Side-chain replacements in a minibinder against a Rieske domain protein

A methionine on a loop of the target, a Rieske domain-containing protein from Actinomycetota, lay where both helices of a 91-residue minibinder could reach it. The rest of the site mixed many acidic side chains with a tryptophan, several valines and a few arginines.

Target sequence: MSEWVKVADAGDVAEGEINSYTVGTRMVAVANVDGDLQAFDDTCTHQGCSLSEGDLDGTIVECPCHGGRYDVMTGEVVGGPPPEPVDVFDVVEEDGELRILTRDDD

Starting binder sequence: SNYTIPEYKALIAETQAIMAEIKPHYVFNLQQLRRFSDLMVAAGEGSGDYNAYLREYDFYKPIRDYYIEQYRTHKRILIRLLLELWEKERQ

This is the structural model for those sequences.
């Protein structure tokens, strides 16, 4: 069942920053890319390091452990060792709130 | 809210389909841009190979820029539709 969940006040992620939040059982990273927020699974698909602790350059986040690179817009791998993409989520700032849309469980 | 729930769902599906069509073009060109950026760094400024890689980079950059903007535009539309559908369902 999908739900817009408040994870912080609006403005919690400044331009060029990445923060992470717990959404249900998942850790979700939110990056601010040129004023647009992008949400993606915080867990690198290589060995499980936190992507929000890595470096953001444009749309590319680099995992701090082994240098895997993902495009935050799509979750797709664009460099390094990760074997598969990360999941992406929908995120919005509305009514003073930072909200992430939960994913449906099967 | 300007639409019925079924109309919102149809617009969301249409927007997702457009994004799915854009995605492989965006991702391919982004991957090439990063590949040639890495090759330029490895070759080092002043080497002959550097300039060849720079020409490839310059070829892919405007194509990636076009597709990233198309993808961002549709993603903004999608987010607004998802939020409005959710608000409609709460009425």
């Amino acid at each position: 069942m999908s739900e817009w969940v408040k994870v912080a006040d609006a403005g919690d992620v400044a331009e060029g920053e990445i923060n992470s939040y717990t959404v249900g059982t998942r850790m979700v990273a939110v990056a601010n890319v040129d004023g647009d927020l992008q949400a993606f699974d915080d867990t690198c698909t290589h060995q499980g390091c936190s992507l929000s602790e890595g470096d953001l350059d444009g749309t590319i986040v680099e995992c701090p452990c082994h240098g895997g690179r993902y495009d935050v817009m799509t979750g797709e791998v664009v460099g390094g060792p990760p074997p598969e993409p990360v999941d992406v989520f929908d995120v919005v700032e509305e009514d003073g709130e930072l909200r992430i849309l939960t994913r449906d469980d099967d | 809210s300007n639409y019925t729930i079924p109309e919102y769902k149809a617009l969301i599906a249409e927007t997702q389909a457009i994004m799915a069509e854009i995605k492989p073009h965006y991702v391919f060109n982004l991957q090439q841009l990063r590949r040639f950026s890495d090759l330029m760094v490895a070759a080092g400024e002043g080497s002959g190979d550097y300039n060849a890689y720079l020409r490839e980079y310059d070829f892919y950059k405007p194509i990636r820029d076009y597709y990233i903007e198309q993808y961002r535009t549709h993603k903004r539309i999608l987010i607004r539709l998802l939020l409005e559908l959710w608000e409609k369902e709460r009425q």

In the starting model, binder helix 1 ran across target D71, that methionine (M73), and the loop residues from T74 to V78. Helix 2 stretched from target M73 to a patch formed by W4, V92 and L101. All structures and binding changes described here were computed, and none was checked by experiment. Each variant was made from and compared with the reference, meaning the best design up to that point.

Variant 1. Judged against the reference, the D38L variant's predicted hold on the target was neither firmer nor looser. Binder D38, on helix 1, had formed a salt bridge with target R69, whereas leucine found no steady partner. The bridge may have been worth little, as is common where water competes for both charges. The starting design remained the reference.

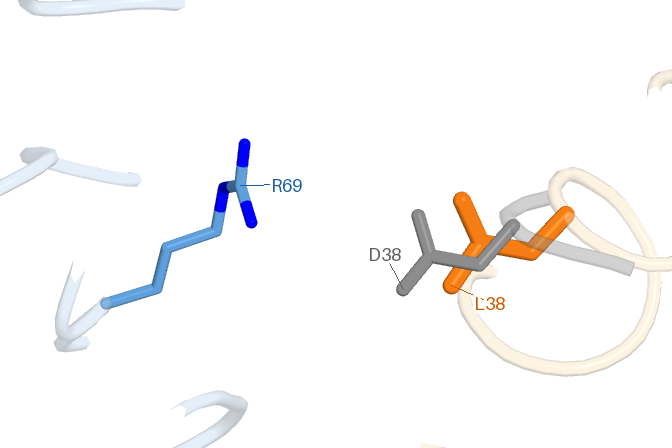
D38L beside target R69, with the old side chain in gray, the new one in orange and the target in blue. Dashes in these pictures mark polar contacts in a single prediction; the text counts only contacts that most of the models share.

Variant 2. Against the reference, Y26I/I68L was predicted to lose heavily on binding. On helix 1, Y26 had hydrogen-bonded to target D71 and rested against D71, M73 and T74, but isoleucine only grazed D71. On helix 2, L68 reached target T59 and M73, where I68 had just brushed T59. Losing the tyrosine seemed the likelier cause, although the pair could not establish that.

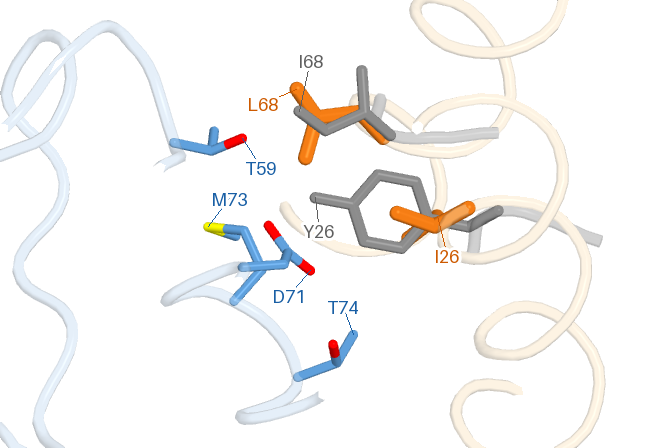
Y26I/I68L with target T59, D71, M73 and T74.

Variant 3. Here Y71M kept predicted binding steady. The helix 2 tyrosine had lain against target M73 and T74, and methionine hardly reached either. Binder Y26 meanwhile gained a hydrogen bond to target T59. Either the ring at binder position 71 contributed little or shifts elsewhere made up for it. The replacement was not kept.

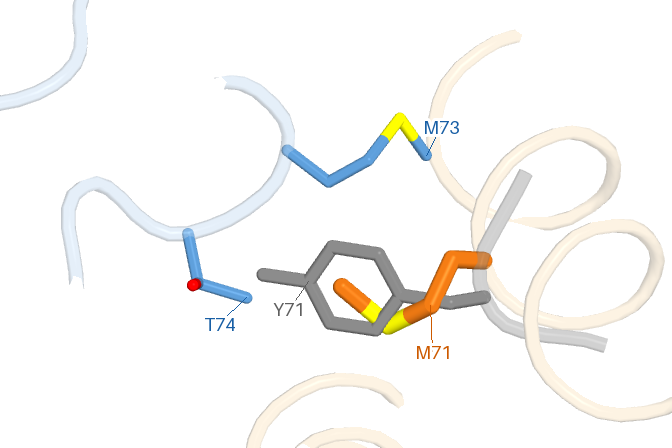
Y71M beside target M73 and T74.

Variant 4. The I68L/L82F variant's modelled hold was about as firm as that of the reference. L68 again settled against target T59 and M73. Further along helix 2, phenylalanine met target D90 and L101, just as L82 had. The larger hydrophobic side chain thus found no new partner, and neither replacement was carried forward.

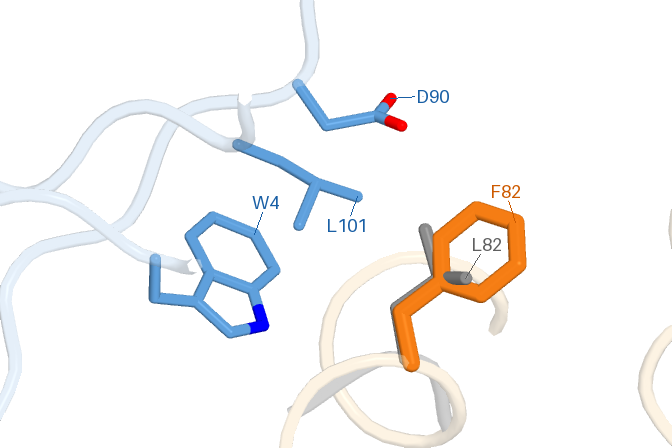
L82F among target W4, D90 and L101.

Variant 5. Against the reference, Y26T lost by a wide margin on computed binding. Threonine scarcely touched target D71, giving up the hydrogen bond and the packing against M73 and T74. It has a hydroxyl, as tyrosine does, but holds it much nearer the backbone. With no other contacts changed, the result suggested that the ring's reach and broad face mattered.

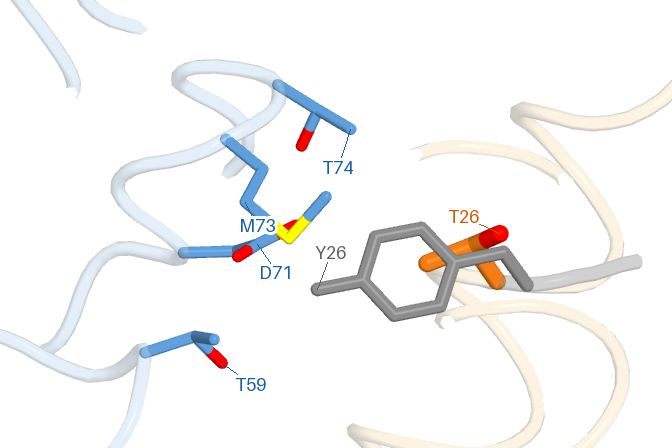
Y26T with target T59, D71, M73 and T74.

Variant 6. Here I79N/L83G sharply lowered predicted binding. These positions lie a turn apart on helix 2, where I79 had covered target W4, D90 and V92, and L83 had covered W4 and E94. The variant could not be placed reliably on the target. Loss of nonpolar surface was a plausible cause, as was glycine's tendency to destabilize helices, but the two replacements could not be judged separately.

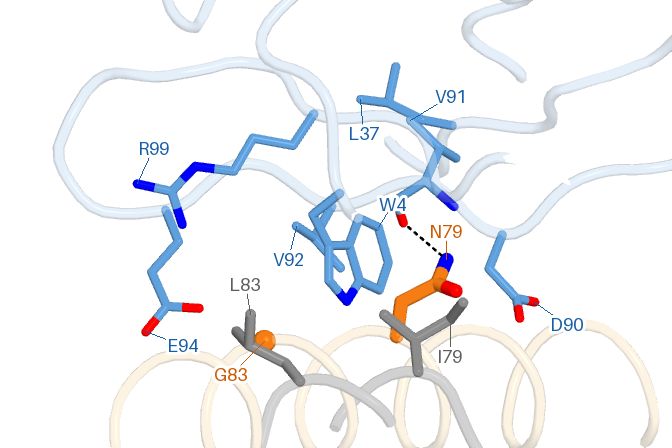
I79N/L83G with target residues including W4, D90, V92 and E94.

Variant 7. Compared with the reference, the L83V variant's expected hold was essentially unchanged. Valine preserved the contact with target W4 and exchanged E94 for V92, while binder I79 slipped off W4. A smaller side chain apparently sufficed here when it stayed hydrophobic. The reference kept its leucine.

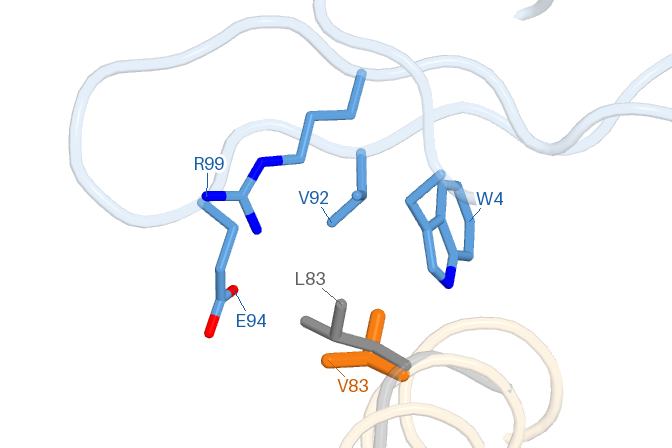
L83V among target W4, V92, E94 and R99.

Variant 8. V27N/L82V was predicted to lose badly to the reference. On helix 1, V27 had leaned on target T74 and E76, and on helix 2, L82 had met target D90 and L101. No trustworthy bound arrangement emerged, so the new contacts were unknown. Added polarity at 27, shorter reach at 82, or both could have been responsible.

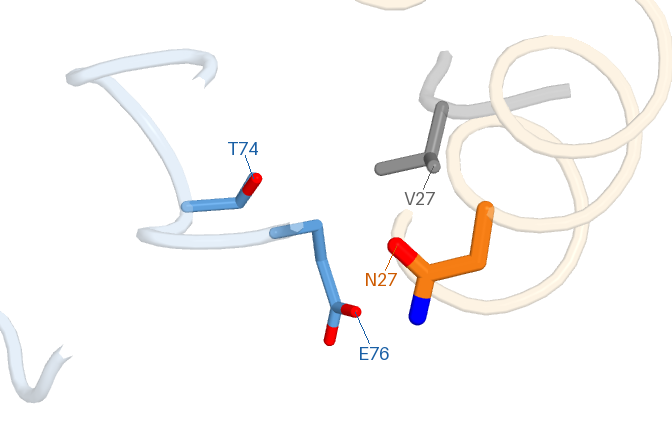
V27N beside target T74 and E76.

Variant 9. Here D38A left computed binding about level, and it was not retained. Alanine gave up the salt bridge to target R69 and made no lasting contact of its own. Two nonpolar residues of different size had now been tolerated at this position, strengthening the inference that the bridge was dispensable.

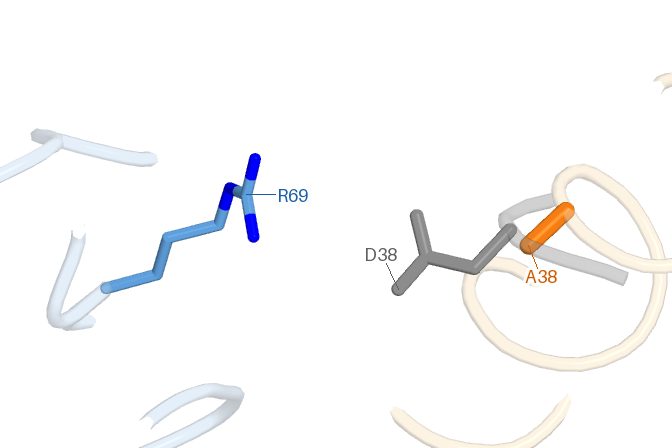
D38A beside target R69.

Variant 10. Judged against the reference, the D38Q/W86N variant's predicted hold was far looser. Glutamine lost the bridge to target R69. Near the end of helix 2, W86 had hydrogen-bonded to target E3 and lain against E3 and W4, while asparagine kept only the W4 contact. The earlier tolerance at 38 cast suspicion on W86N, but this pair did not isolate it.

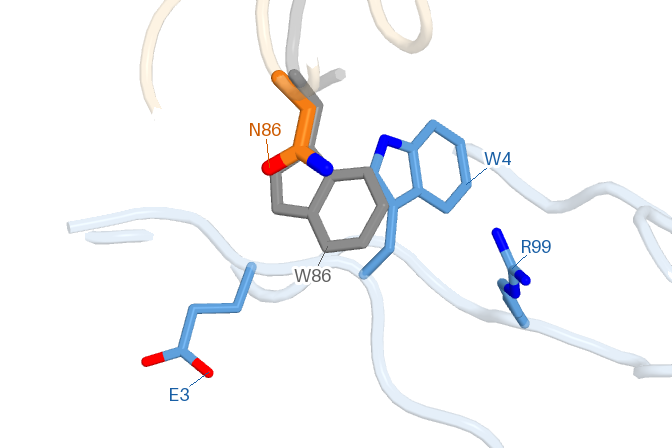
W86N with target E3, W4 and R99.

Variant 11. Against the reference, L83K lost heavily on modelled binding. Lysine formed a salt bridge with target E94, hydrogen-bonded to the E93 backbone and touched V92, but left W4. Elsewhere, binder I79, R80 and L82 lost their respective contacts with target W4, E94 and L101. The new polar interactions probably could not repay the disruption of this hydrophobic patch.

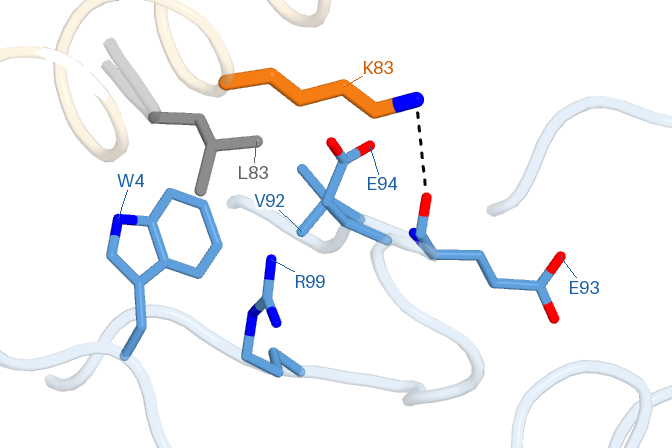
L83K among target W4, V92, E93, E94 and R99.

Variant 12. Here Y26N greatly lowered expected binding. The complex could not be modelled with confidence, leaving nothing to compare with the tyrosine's contacts to target D71, M73 and T74. Asparagine, like threonine, can form hydrogen bonds but is short and has no ring, so polarity alone appeared insufficient at this position.

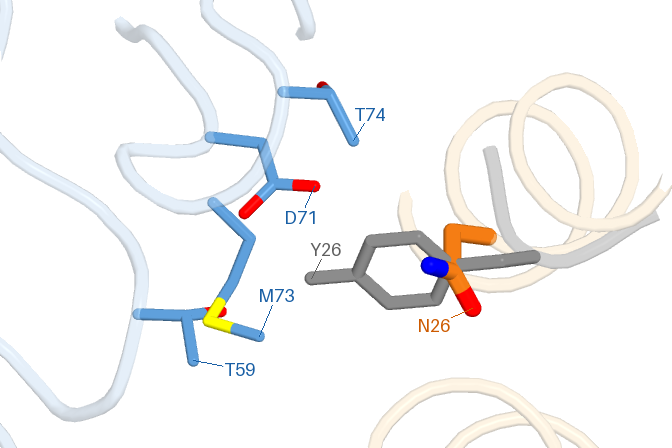
Y26N with target T59, D71, M73 and T74.

Variant 13. Set against the reference, the R34V/R72K variant's predicted hold was firmer. On helix 1, R34 had placed a positive charge near target R69; valine removed that charge and nestled against target V78. On helix 2, K72 retained the arginine's salt bridge to target D36 and its contact with M73. Relief of repulsion and better packing at 34 offered the simplest explanation, though neither replacement was tested alone. This variant became the reference.

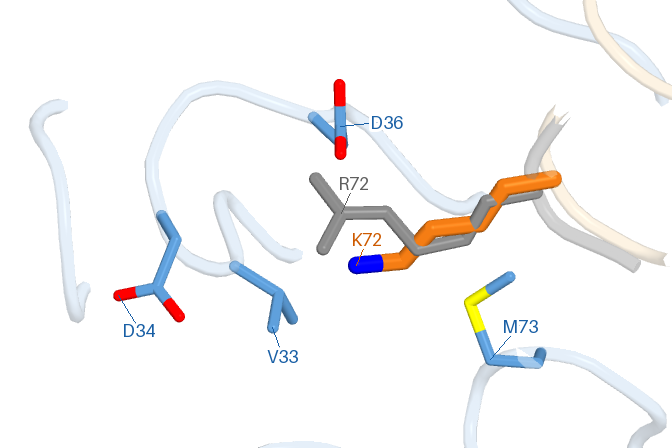
R72K among target V33, D34, D36 and M73.

Variant 14. Against the new reference, D38E/L82D was predicted to lose by a large margin. Glutamate preserved the salt bridge with target R69. Aspartate at 82 touched target W4 and L101 but brought a negative charge close to D90, against which leucine had packed. That repulsion, together with the loss of nonpolar surface, was the more plausible source of the drop.

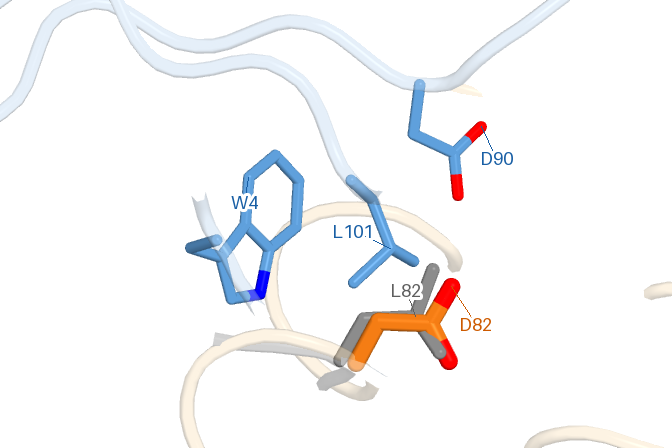
L82D among target W4, D90 and L101.

Variant 15. Here L30R kept modelled binding steady. The helix 1 arginine maintained leucine's contacts with target D71 and V78 and added a salt bridge to D71. However, binder K23 and V27 lost packing against target E76, and V27 also left T74. The gains and losses may have cancelled, and leucine stayed.

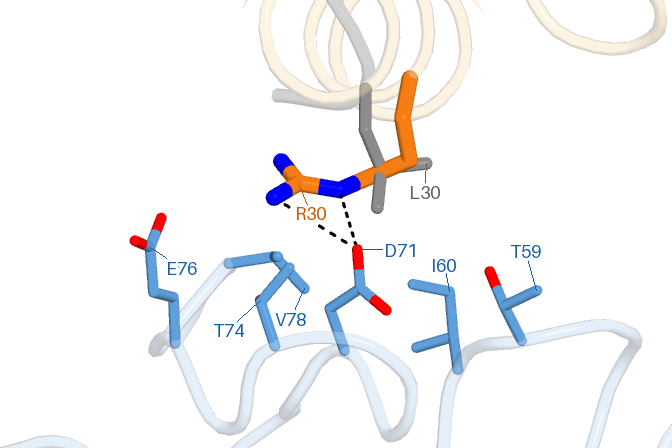
L30R with target residues including D71, T74, E76 and V78.

Variant 16. With W86N alone, the computed hold was neither firmer nor looser than that of the reference. Asparagine again kept target W4 and lost E3. This weakened the case against it in variant 10, where the drop might have come from D38Q, the combination or the different reference; the contacts did not settle which. The tryptophan was retained.

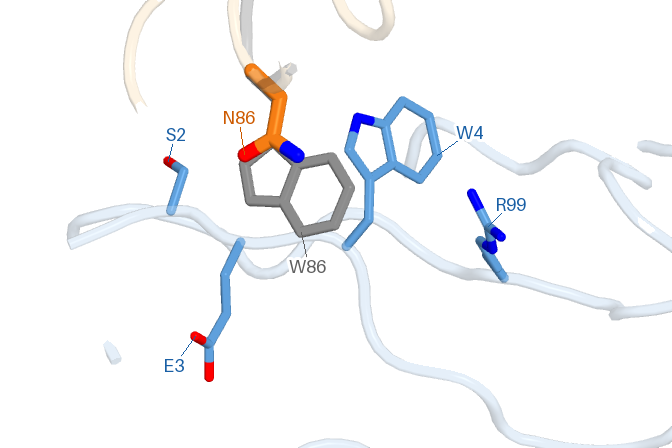
W86N with target S2, E3, W4 and R99.

Variant 17. Against the reference, I68Y was predicted to win on binding. Isoleucine had only skimmed target T59, whereas tyrosine lay against both T59 and M73, with no contacts changed elsewhere. Leucine had reached the same residues in two paired variants without a net gain, so the benefit may have come from the broad aromatic face, a good partner for methionine. I68Y joined the reference.

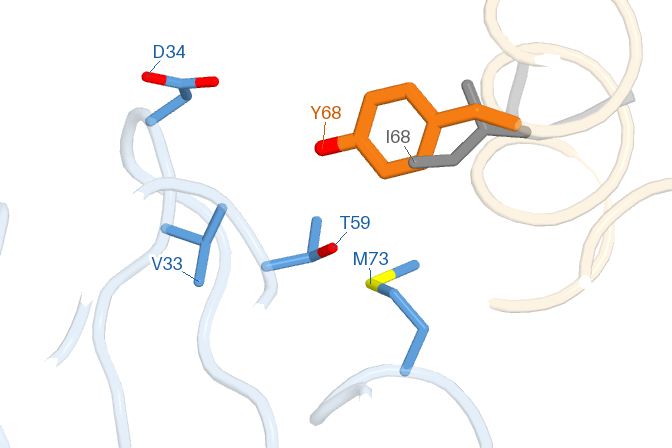
I68Y among target V33, D34, T59 and M73.

Variant 18. Here I79E/L83W left predicted binding about the same. Isoleucine had touched target D90 and V92; glutamate met D90 and V91 and hydrogen-bonded to the V91 backbone, while putting like charge beside D90. Tryptophan kept leucine's contacts with target W4 and E94 and added V92 and R99. Its wider coverage may have offset the repulsion, but the pair was not separated, and it was not kept.

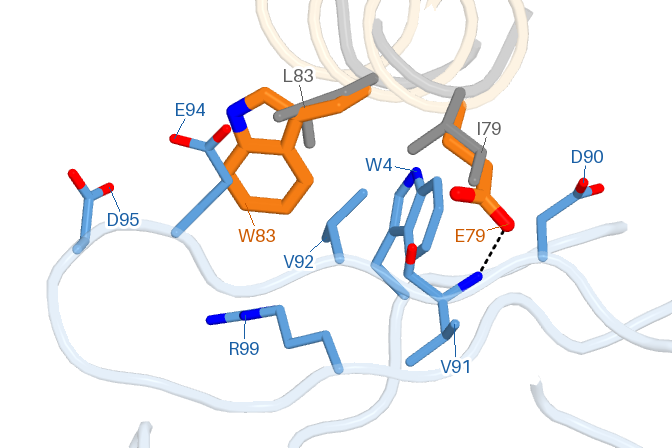
I79E/L83W with target residues including W4, D90, V91, V92, E94 and R99.

The best design overall was variant 17, which carried R34V/I68Y/R72K and was predicted to bind far better than the start.

Final binder sequence: SNYTIPEYKALIAETQAIMAEIKPHYVFNLQQLVRFSDLMVAAGEGSGDYNAYLREYDFYKPIRDYYYEQYKTHKRILIRLLLELWEKERQ

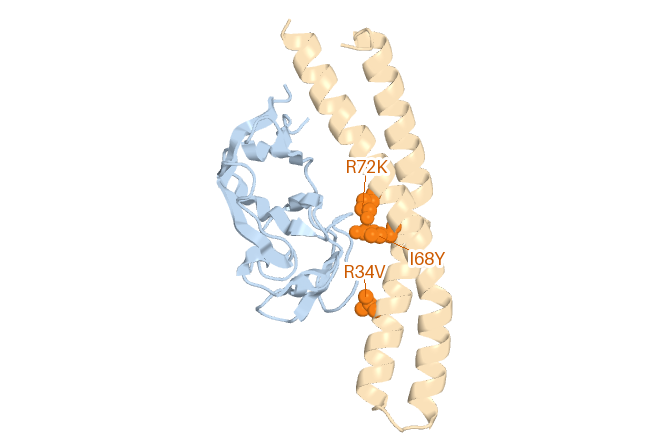
The final complex, with the target in pale blue, the binder in pale orange and the R34V/I68Y/R72K side chains as orange spheres.

Taken together, the predictions favored aromatic side chains around target M73. Binder Y26, which also hydrogen-bonded to target D71, had the clearest support, and a tyrosine at 68 added coverage of target T59 and M73. The ring at binder position 71 was replaceable. Valine at 34, facing target V78, was favored in combination with lysine at 72.

At the patch around target W4, V92 and L101, the predictions favored mostly hydrophobic residues at binder positions 79, 82 and 83. Size had some latitude: valine served at 83, and paired variants tolerated phenylalanine at 82, or tryptophan at 83 alongside glutamate at 79. A salt bridge gained at binder position 30 or lost at 38 through a single replacement made little computed difference.

The choices to avoid, on these predictions, were short side chains at 26 and lysine at 83. On the weaker evidence of pairs, they also included aspartate at 82 beside target D90, positive charge at 34 beside target R69, and the combinations I79N/L83G, V27N/L82V and D38Q/W86N.